Scientist: The target is the protein component of ribonuclease P from Bacteroidales, and the binder is a nanobody, numbered sequentially along its chain.

Target: MPASNKLSFRKEERLCSRKLIDKLFCGGVSRSMTAFPLRAIYLLIEEGTGGGKVQVLVSVPKKQLKLAVKRNRVKRQVREAYRRNKQILFDKLTPQKQLLIAFIWIDNQLHDSTNVQSKVVNLLNRIAERL

Starting nanobody: QVQLQESGGGLVQAGGSLRLSCAASGGTSSIDAMGWFRQAPGKEREFVAASVWSTGSTYYADSVRGRFTISRDNAKNTVYLEMNSLKPEDTAVYYCAAGLRADYFGYPGWENAFWGQGTQVTVSS

The predicted pose of the binder on its target:
Amino acid sequence: MPASNKLSFRKEERLCSRKLIDKLFCGGVSRSMTAFPLRAIYLLIEEGTGGGKVQVLVSVPKKQLKLAVKRNRVKRQVREAYRRNKQILFDKLTPQKQLLIAFIWIDNQLHDSTNVQSKVVNLLNRIAERL
Amino acid sequence: QVQLQESGGGLVQAGGSLRLSCAASGGTSSIDAMGWFRQAPGKEREFVAASVWSTGSTYYADSVRGRFTISRDNAKNTVYLEMNSLKPEDTAVYYCAAGLRADYFGYPGWENAFWGQGTQVTVSS
């Protein structure tokens, strides 16, 4: 049970494995798409093992937002938007497949929560179309 | 500010070998991966190989696996690409890339990578 249904990912849904993060960012086969102020990088693994069916990380680079309080605010906005809309992805995945996603903030300013949610939903739908 | 300098490109006959090198200088403490991409005329830049410092992992494009080997020296500032059994389709400008540490630039990888100017590799039949 999550500590708060609006603010938590389950542990298995968090992309924390260094090996999987390396594969997503450095392996050369991931796909990307943009819905400003977000970019999504994702990788579909046809024979996934271990962890949740979808694993997500949110990256807010210090070079975009220097203040930690702003970076944490963006992370909360993106995580909440994902948590509320993640079923879009699960309806499209077969039992063998595993999906890795990184949401990357690419602006130097904050955006309101409604805009962030709209862009997360946009990205989730477009990713789902490619599954 | 990271600067990358490639060397080792040139003209070689099919079946031959070349060794590319890439030396990084400047703020290299921000780097966690180095790798190679290539771009043939009229084509998109494509991934070739990468070495990740923190995990020791290496990655290769399917088209070069078994023929190319990526390595680095102990100083972690230079990466090499040994290219064997070269084919005409390997002809391209080869670019060195340096991927960033997650704790400074976000997560590692090529999204905000530093890039070299490229070195031409031409494989004649």
């Amino acid at each position: 049970m999550p500590a708060s249904n609006k603010l938590s990912f389950r542990k298995e849904e968090r992309l924390c494995s260094r090996k999987l993060i390396d594969k997503l960012f450095c392996g050369g086969v991931s796909r990307s798409m943009t819905a400003f102020p977000l970019r999504a990088i994702y990788l579909l693994i046809e024979e996934g093992t271990g962890g949740g069916k979808v694993q997500v990380l949110v990256s807010v680079p210090k070079k975009q937002l220097k203040l930690a309080v702003k970076r944490n605010r963006v992370k909360r906005q993106v995580r909440e938007a994902y948590r509320r809309n993640k079923q879009i992805l699960f309806d499209k995945l077969t039992p063998q497949k595993q999906l890795l996603i990184a949401f990357i903030w690419i602006d130097n300013q904050l955006h309101d929560s409604t805009n962030v949610q709209s862009k997360v939903v946009n990205l989730l739908n477009r990713i789902a179309e490619r599954l | 500010q990271v600067q990358l300098q490639e060397s080792g490109g040139g003209l070689v006959q099919a079946g031959g070998s070349l060794r590319l090198s890439c030396a990084a200088s400047g703020g290299t403490s921000s780097i966690d991966a180095m790798g190679w991409f290539r771009q043939a005329p009229g084509k998109e830049r494509e991934f070739v190989a990468a070495s990740v410092w923190s995990t020791g992992s290496t990655y290769y494009a399917d088209s070069v696996r078994g023929r190319f080997t990526i390595s680095r020296d102990n100083a972690k500032n230079t990466v090499y690409l040994e290219m064997n059994s070269l084919k005409p389709e390997d002809t391209a400008v080869y670019y060195c890339a340096a991927g960033l540490r997650a704790d400074y630039f976000g997560y590692p990888g090529w999204e905000n990578a530093f890039w070299g100017q490229g070195t031409q590799v031409t494989v004649s039949s």

Where does it sit?

Colleague: Against a helical stretch of the target, from R18 to G27, and the neighbouring strands. The nanobody's CDR2 covers the target's R18, D22 and K23, while CDR3 reaches F25, C26 and R39. All structures here are computed, and each change in binding reflects a model's assessment of the interface, not a measurement. We compare each candidate with the best so far, the reference.

Scientist: What does the swap Y59L do in CDR2?

Colleague: Y59 lies against the target's D22, K23 and G27. Leucine gives a predicted gain and becomes the reference. It trades G27 for C26, while the binder's S57 gains a hydrogen bond to D22 and its Y104 meets the target's K62. A nonpolar side chain may suit this stretch of helix.

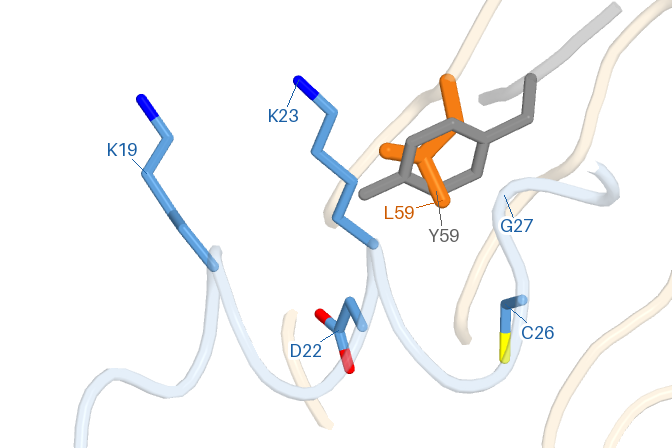
Y59L beside the target's D22, K23, C26 and G27, with the old side chain gray, the new one orange and target residues blue. Each close-up shows one of several predicted models, with close polar atoms joined by dashes; the discussion ignores those that don't recur across predictions.

Scientist: And D32Y, in CDR1?

Colleague: D32 has no lasting contact with the target. Even so, the predicted loss is large, and the swap is dropped. The model cannot place this variant with confidence, so contacts offer no explanation.

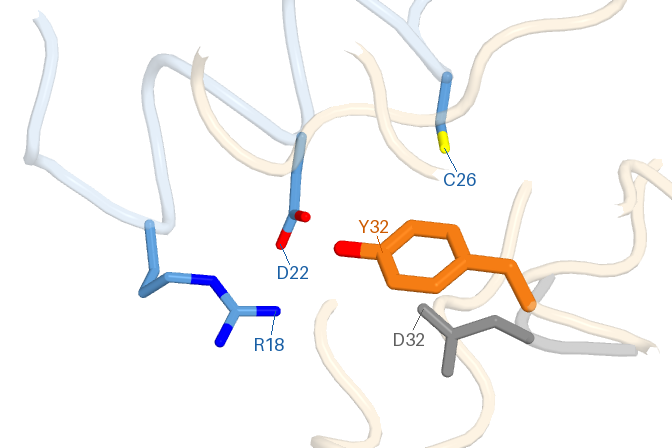
D32Y laid onto the earlier pose, with the target's R18, D22 and C26.

Scientist: Back at the binder's position 59, what about L59F?

Colleague: Leucine touches the target's D22, K23 and C26. Phenylalanine comes out ahead in the prediction and is carried forward. It keeps those contacts and adds G27, probably because a flat ring covers more of the helix, without tyrosine's hydroxyl to accommodate.

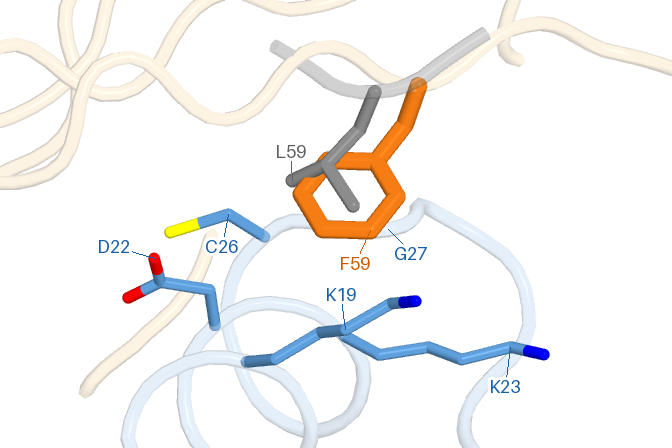
L59F with the target's K19, D22, K23, C26 and G27.

Scientist: How does Y104D fare in CDR3?

Colleague: The binder's Y104 only grazes the target's P61 and K63. Predicted binding is essentially unchanged, so the reference stands. Aspartate finds no stable partner, suggesting the ring contributes little in this pose.

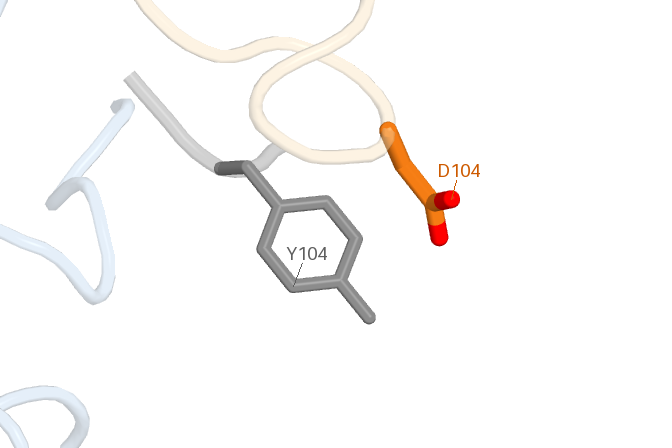
Y104D, with the old binder laid onto the new pose and no target residue near enough to draw.

Scientist: What about S57A in CDR2?

Colleague: S57 rests on the target's D22 and hydrogen-bonds to it. The prediction comes out level, and serine stays. Alanine just brushes D22, and the binder's T55 stops packing against R18, but its G106 gains a backbone hydrogen bond to the target's S59. These changes may offset one another.

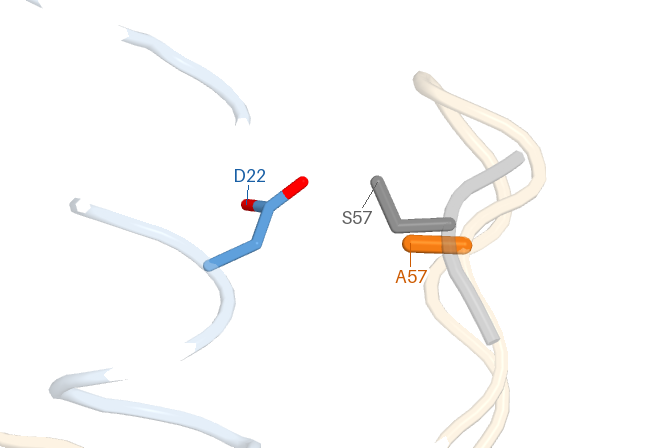
S57A beside the target's D22.

Scientist: And W110M in CDR3?

Colleague: W110 presses against the target's C26 and hydrogen-bonds to its backbone. Methionine is predicted to impair binding severely and is discarded. It holds no consistent contact, plausibly because it lacks both the broad ring and its NH donor.

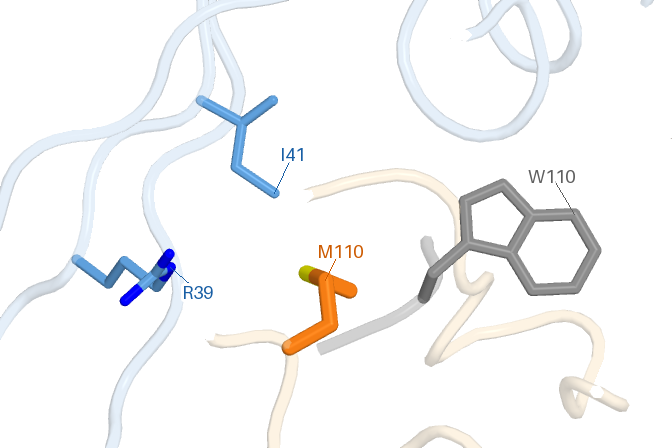
W110M, with the old binder laid onto the new pose, near the target's R39 and I41.

Scientist: What happens with F59W/P108V/E111D together?

Colleague: F59 covers the target's D22, K23, C26 and G27. In CDR3, P108 skims the target's F25 and I41, and E111 has a salt bridge to R39 and a hydrogen bond to the target's S32. The combination falls behind in the prediction and is not kept. V108 adds a backbone hydrogen bond to R39 and the binder's F105 settles against K63, but W59 loses C26, and the shorter D111 keeps only S32. The broken salt bridge may matter, though no swap is tested alone.

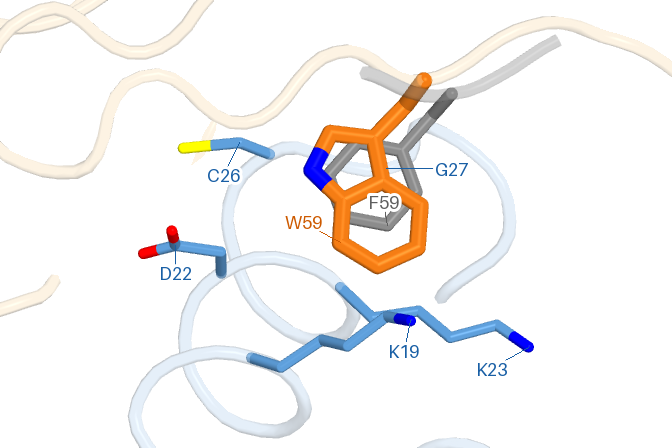
F59W with the target's K19, D22, K23, C26 and G27.

Scientist: What does Y107F do in CDR3?

Colleague: In the current reference, Y107 has no persistent target contact. Predicted binding hardly moves, and tyrosine remains. Phenylalanine lightly touches the target's F25, and the hydroxyl seems to matter little here.

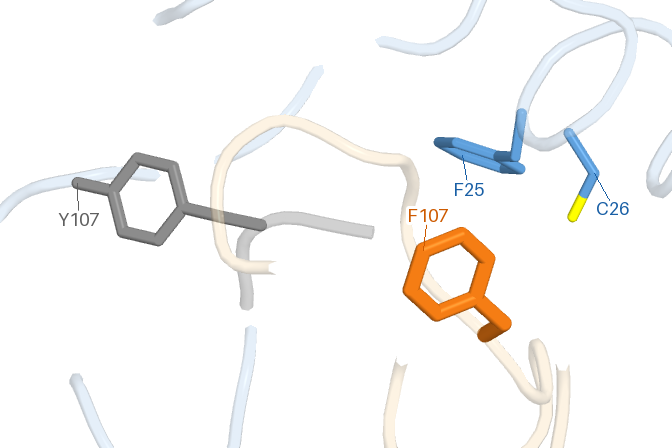
Y107F, with the old binder laid onto the new pose, near the target's F25 and C26.

Scientist: And W110I?

Colleague: This removes the tryptophan's packing and hydrogen bond at the target's C26. It is a predicted loss, so W110 stays. Isoleucine makes no lasting contact and the pose shifts. Taken with methionine, this suggests that being hydrophobic is not enough at this position.

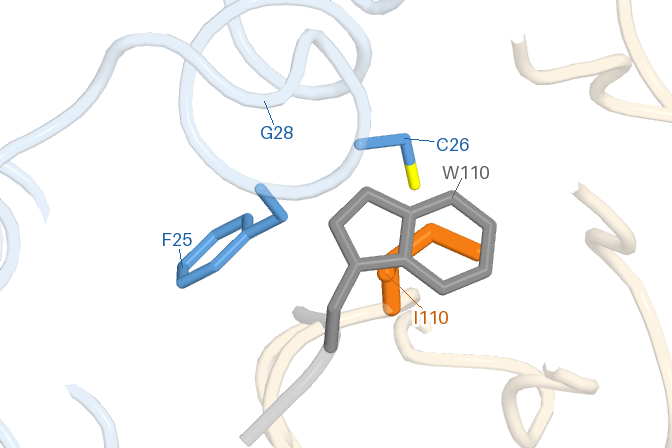
W110I with the target's F25, C26 and G28.

Scientist: How about F59Y/F105Y/P108G?

Colleague: F59 sits on the target's helix, while in CDR3, F105 grazes the target's K63 and P108 grazes F25 and I41. This candidate comes out far behind in the prediction and is set aside. Y59 keeps the same partners, Y105 adds a faint touch on P61, and G108 adds one on the target's I104. The binder's S57 loses its hydrogen bond to D22. Glycine might loosen the loop, but the contacts don't explain so large a drop.

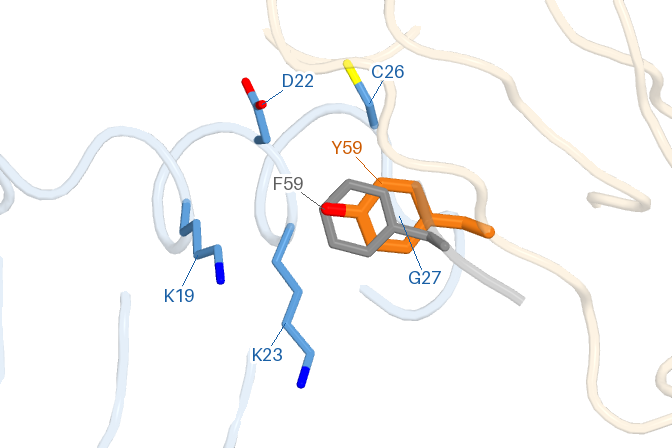
F59Y with the target's K19, D22, K23, C26 and G27.

Scientist: And F105Y by itself?

Colleague: F105 has just that glancing contact with the target's K63. Tyrosine is predicted to improve binding and joins the reference. It brushes P61 instead, which hardly accounts for the gain. The preceding loss therefore probably comes from F59Y, P108G or the combination.

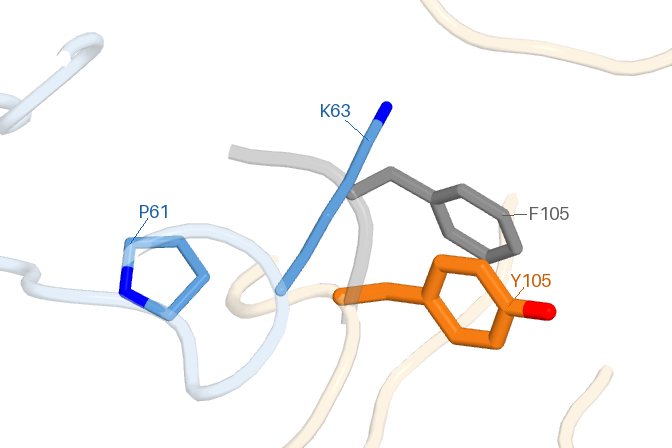
F105Y beside the target's P61 and K63.

Scientist: What does D32Y do on this reference?

Colleague: The binder's D32 now lightly touches the target's R18. The result is a large predicted loss, and aspartate is retained. Tyrosine has no stable contact, and the nanobody takes a different pose. A small acidic residue may help orient it beside the arginine, or the ring may disturb the nearby loops.

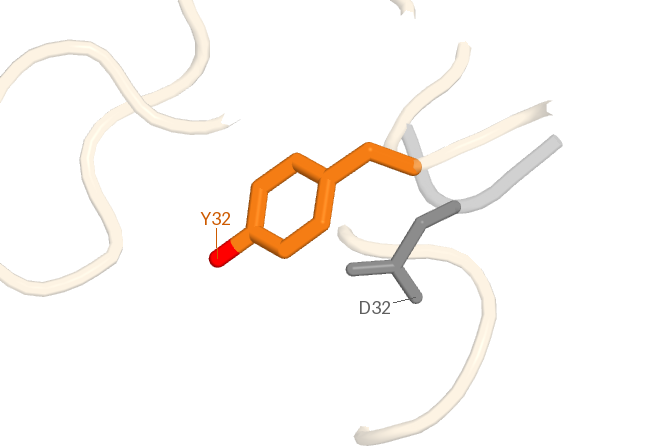
D32Y, with the old binder laid onto the new pose and no target residue near enough to draw.

Scientist: What about Y104M/G106T/G109P, all in CDR3?

Colleague: The binder's Y104 now lies against the target's K62 and K63, with a backbone-to-backbone hydrogen bond to K63. G106 skims the target's S59 and P61, and G109 skims F25. The trio yields a predicted gain and becomes the reference.

The pose shifts, with M104 meeting C26 and P109 covering F25 and C26. T106 rests on P61 and hydrogen-bonds through its backbone to the target's S59. The binder's Y107 leaves I21 and F25, while Y105 settles on R18 and I21, and P108 on F25. Replacing two glycines may stiffen the loop into a shape that fits this nonpolar patch, but no single swap can be credited.

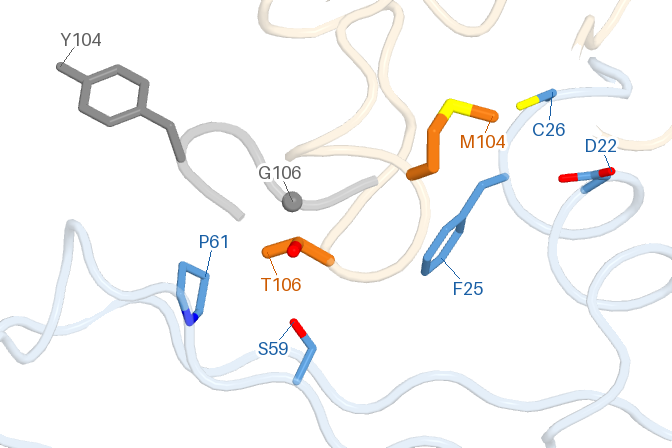
Y104M and G106T, with the old binder laid onto the new pose, near the target's D22, F25, C26, S59 and P61.

Scientist: How does F59Y/T106E/P108T compare?

Colleague: F59 spans the target's D22, K23, C26 and G27, T106 holds the target's S59 and P61, and P108 sits against F25 and I41. Predicted binding is sharply impaired, so the reference holds. Y59 adds a hydrogen bond to D22, and E106 forms a salt bridge with K63 but loses the bond to the target's S59. T108 loses I41, and the binder's Y105 stops packing on R18. The new polar links apparently fail to make up for the disturbed fit.

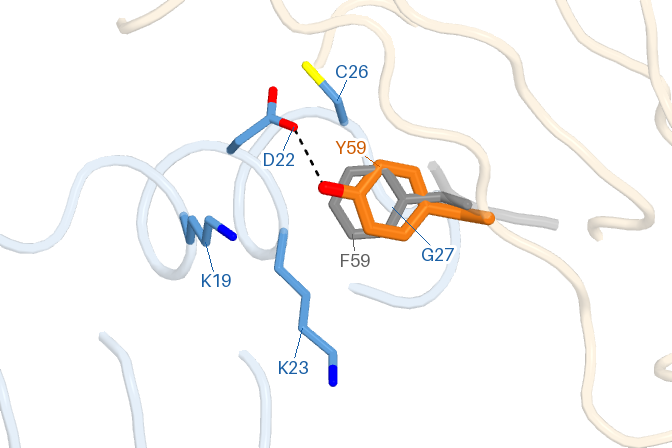
F59Y with the target's K19, D22, K23, C26 and G27.

Scientist: And F59Y/T106E/Y107L?

Colleague: F59 and T106 start from those same contacts, and Y107 leans on the target's K63. The prediction puts this candidate far behind, and it is dropped. Y59 hydrogen-bonds to the backbone of the target's K19 but loses C26, and the binder's S57 loses its bond to D22. E106 keeps threonine's contacts, while L107 moves to the target's P61 and I104. F59Y is a suspect, since every candidate restoring it suffers, although always alongside other swaps.

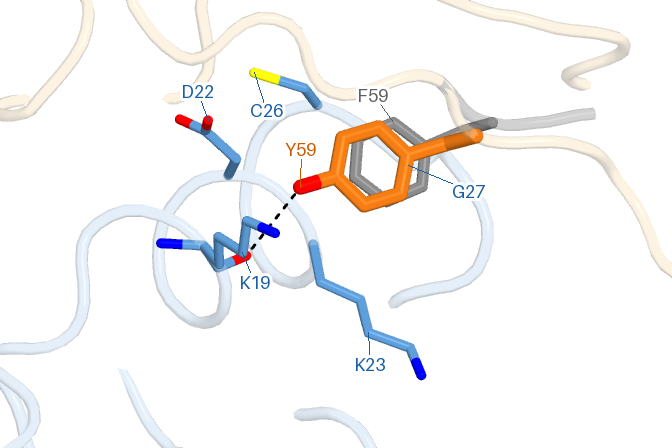
F59Y with the target's K19, D22, K23, C26 and G27.

Scientist: Which design is best overall?

Colleague: The one carrying Y59F/Y104M/F105Y/G106T/G109P. It comes out far ahead of the start in the prediction, with a confidently modelled interface.

Final nanobody: QVQLQESGGGLVQAGGSLRLSCAASGGTSSIDAMGWFRQAPGKEREFVAASVWSTGSTFYADSVRGRFTISRDNAKNTVYLEMNSLKPEDTAVYYCAAGLRADMYTYPPWENAFWGQGTQVTVSS

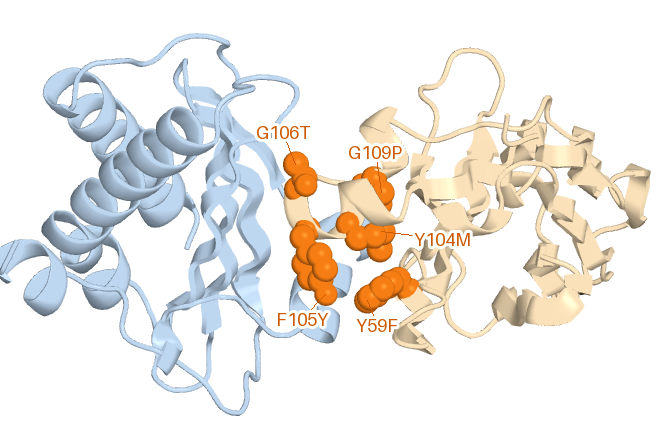
The whole final complex, with the target pale blue, the binder pale orange and side chains that differ from the start as orange spheres.

Scientist: So what does this target want from a binder?

Colleague: The predictions favor nonpolar cover for the target's F25, C26 and G27. That means phenylalanine at binder position 59 and tryptophan at 110, where it also hydrogen-bonds to the C26 backbone. Framework F47, CDR2's V52, and CDR3's M104, P108 and P109 complete the cover, with M104, T106 and P109 supported only as a set.

Polar partners surround that patch. The binder's D32, S54 and Y105 engage the target's R18, T55 and S57 bond to D22, and E111 pairs with R39. T106's backbone meets the target's S59. Alanine at 57 appears tolerated, as do aspartate at 104 and phenylalanine at 107 in the earlier pose.

The predictions argue against tyrosine at binder position 32 and aliphatic replacements for W110. Less certainly, they disfavor returning to tyrosine at 59, replacing P108 or putting glutamate at 106. An extra hydrogen bond or salt bridge is no guarantee of a predicted gain when packing is lost elsewhere.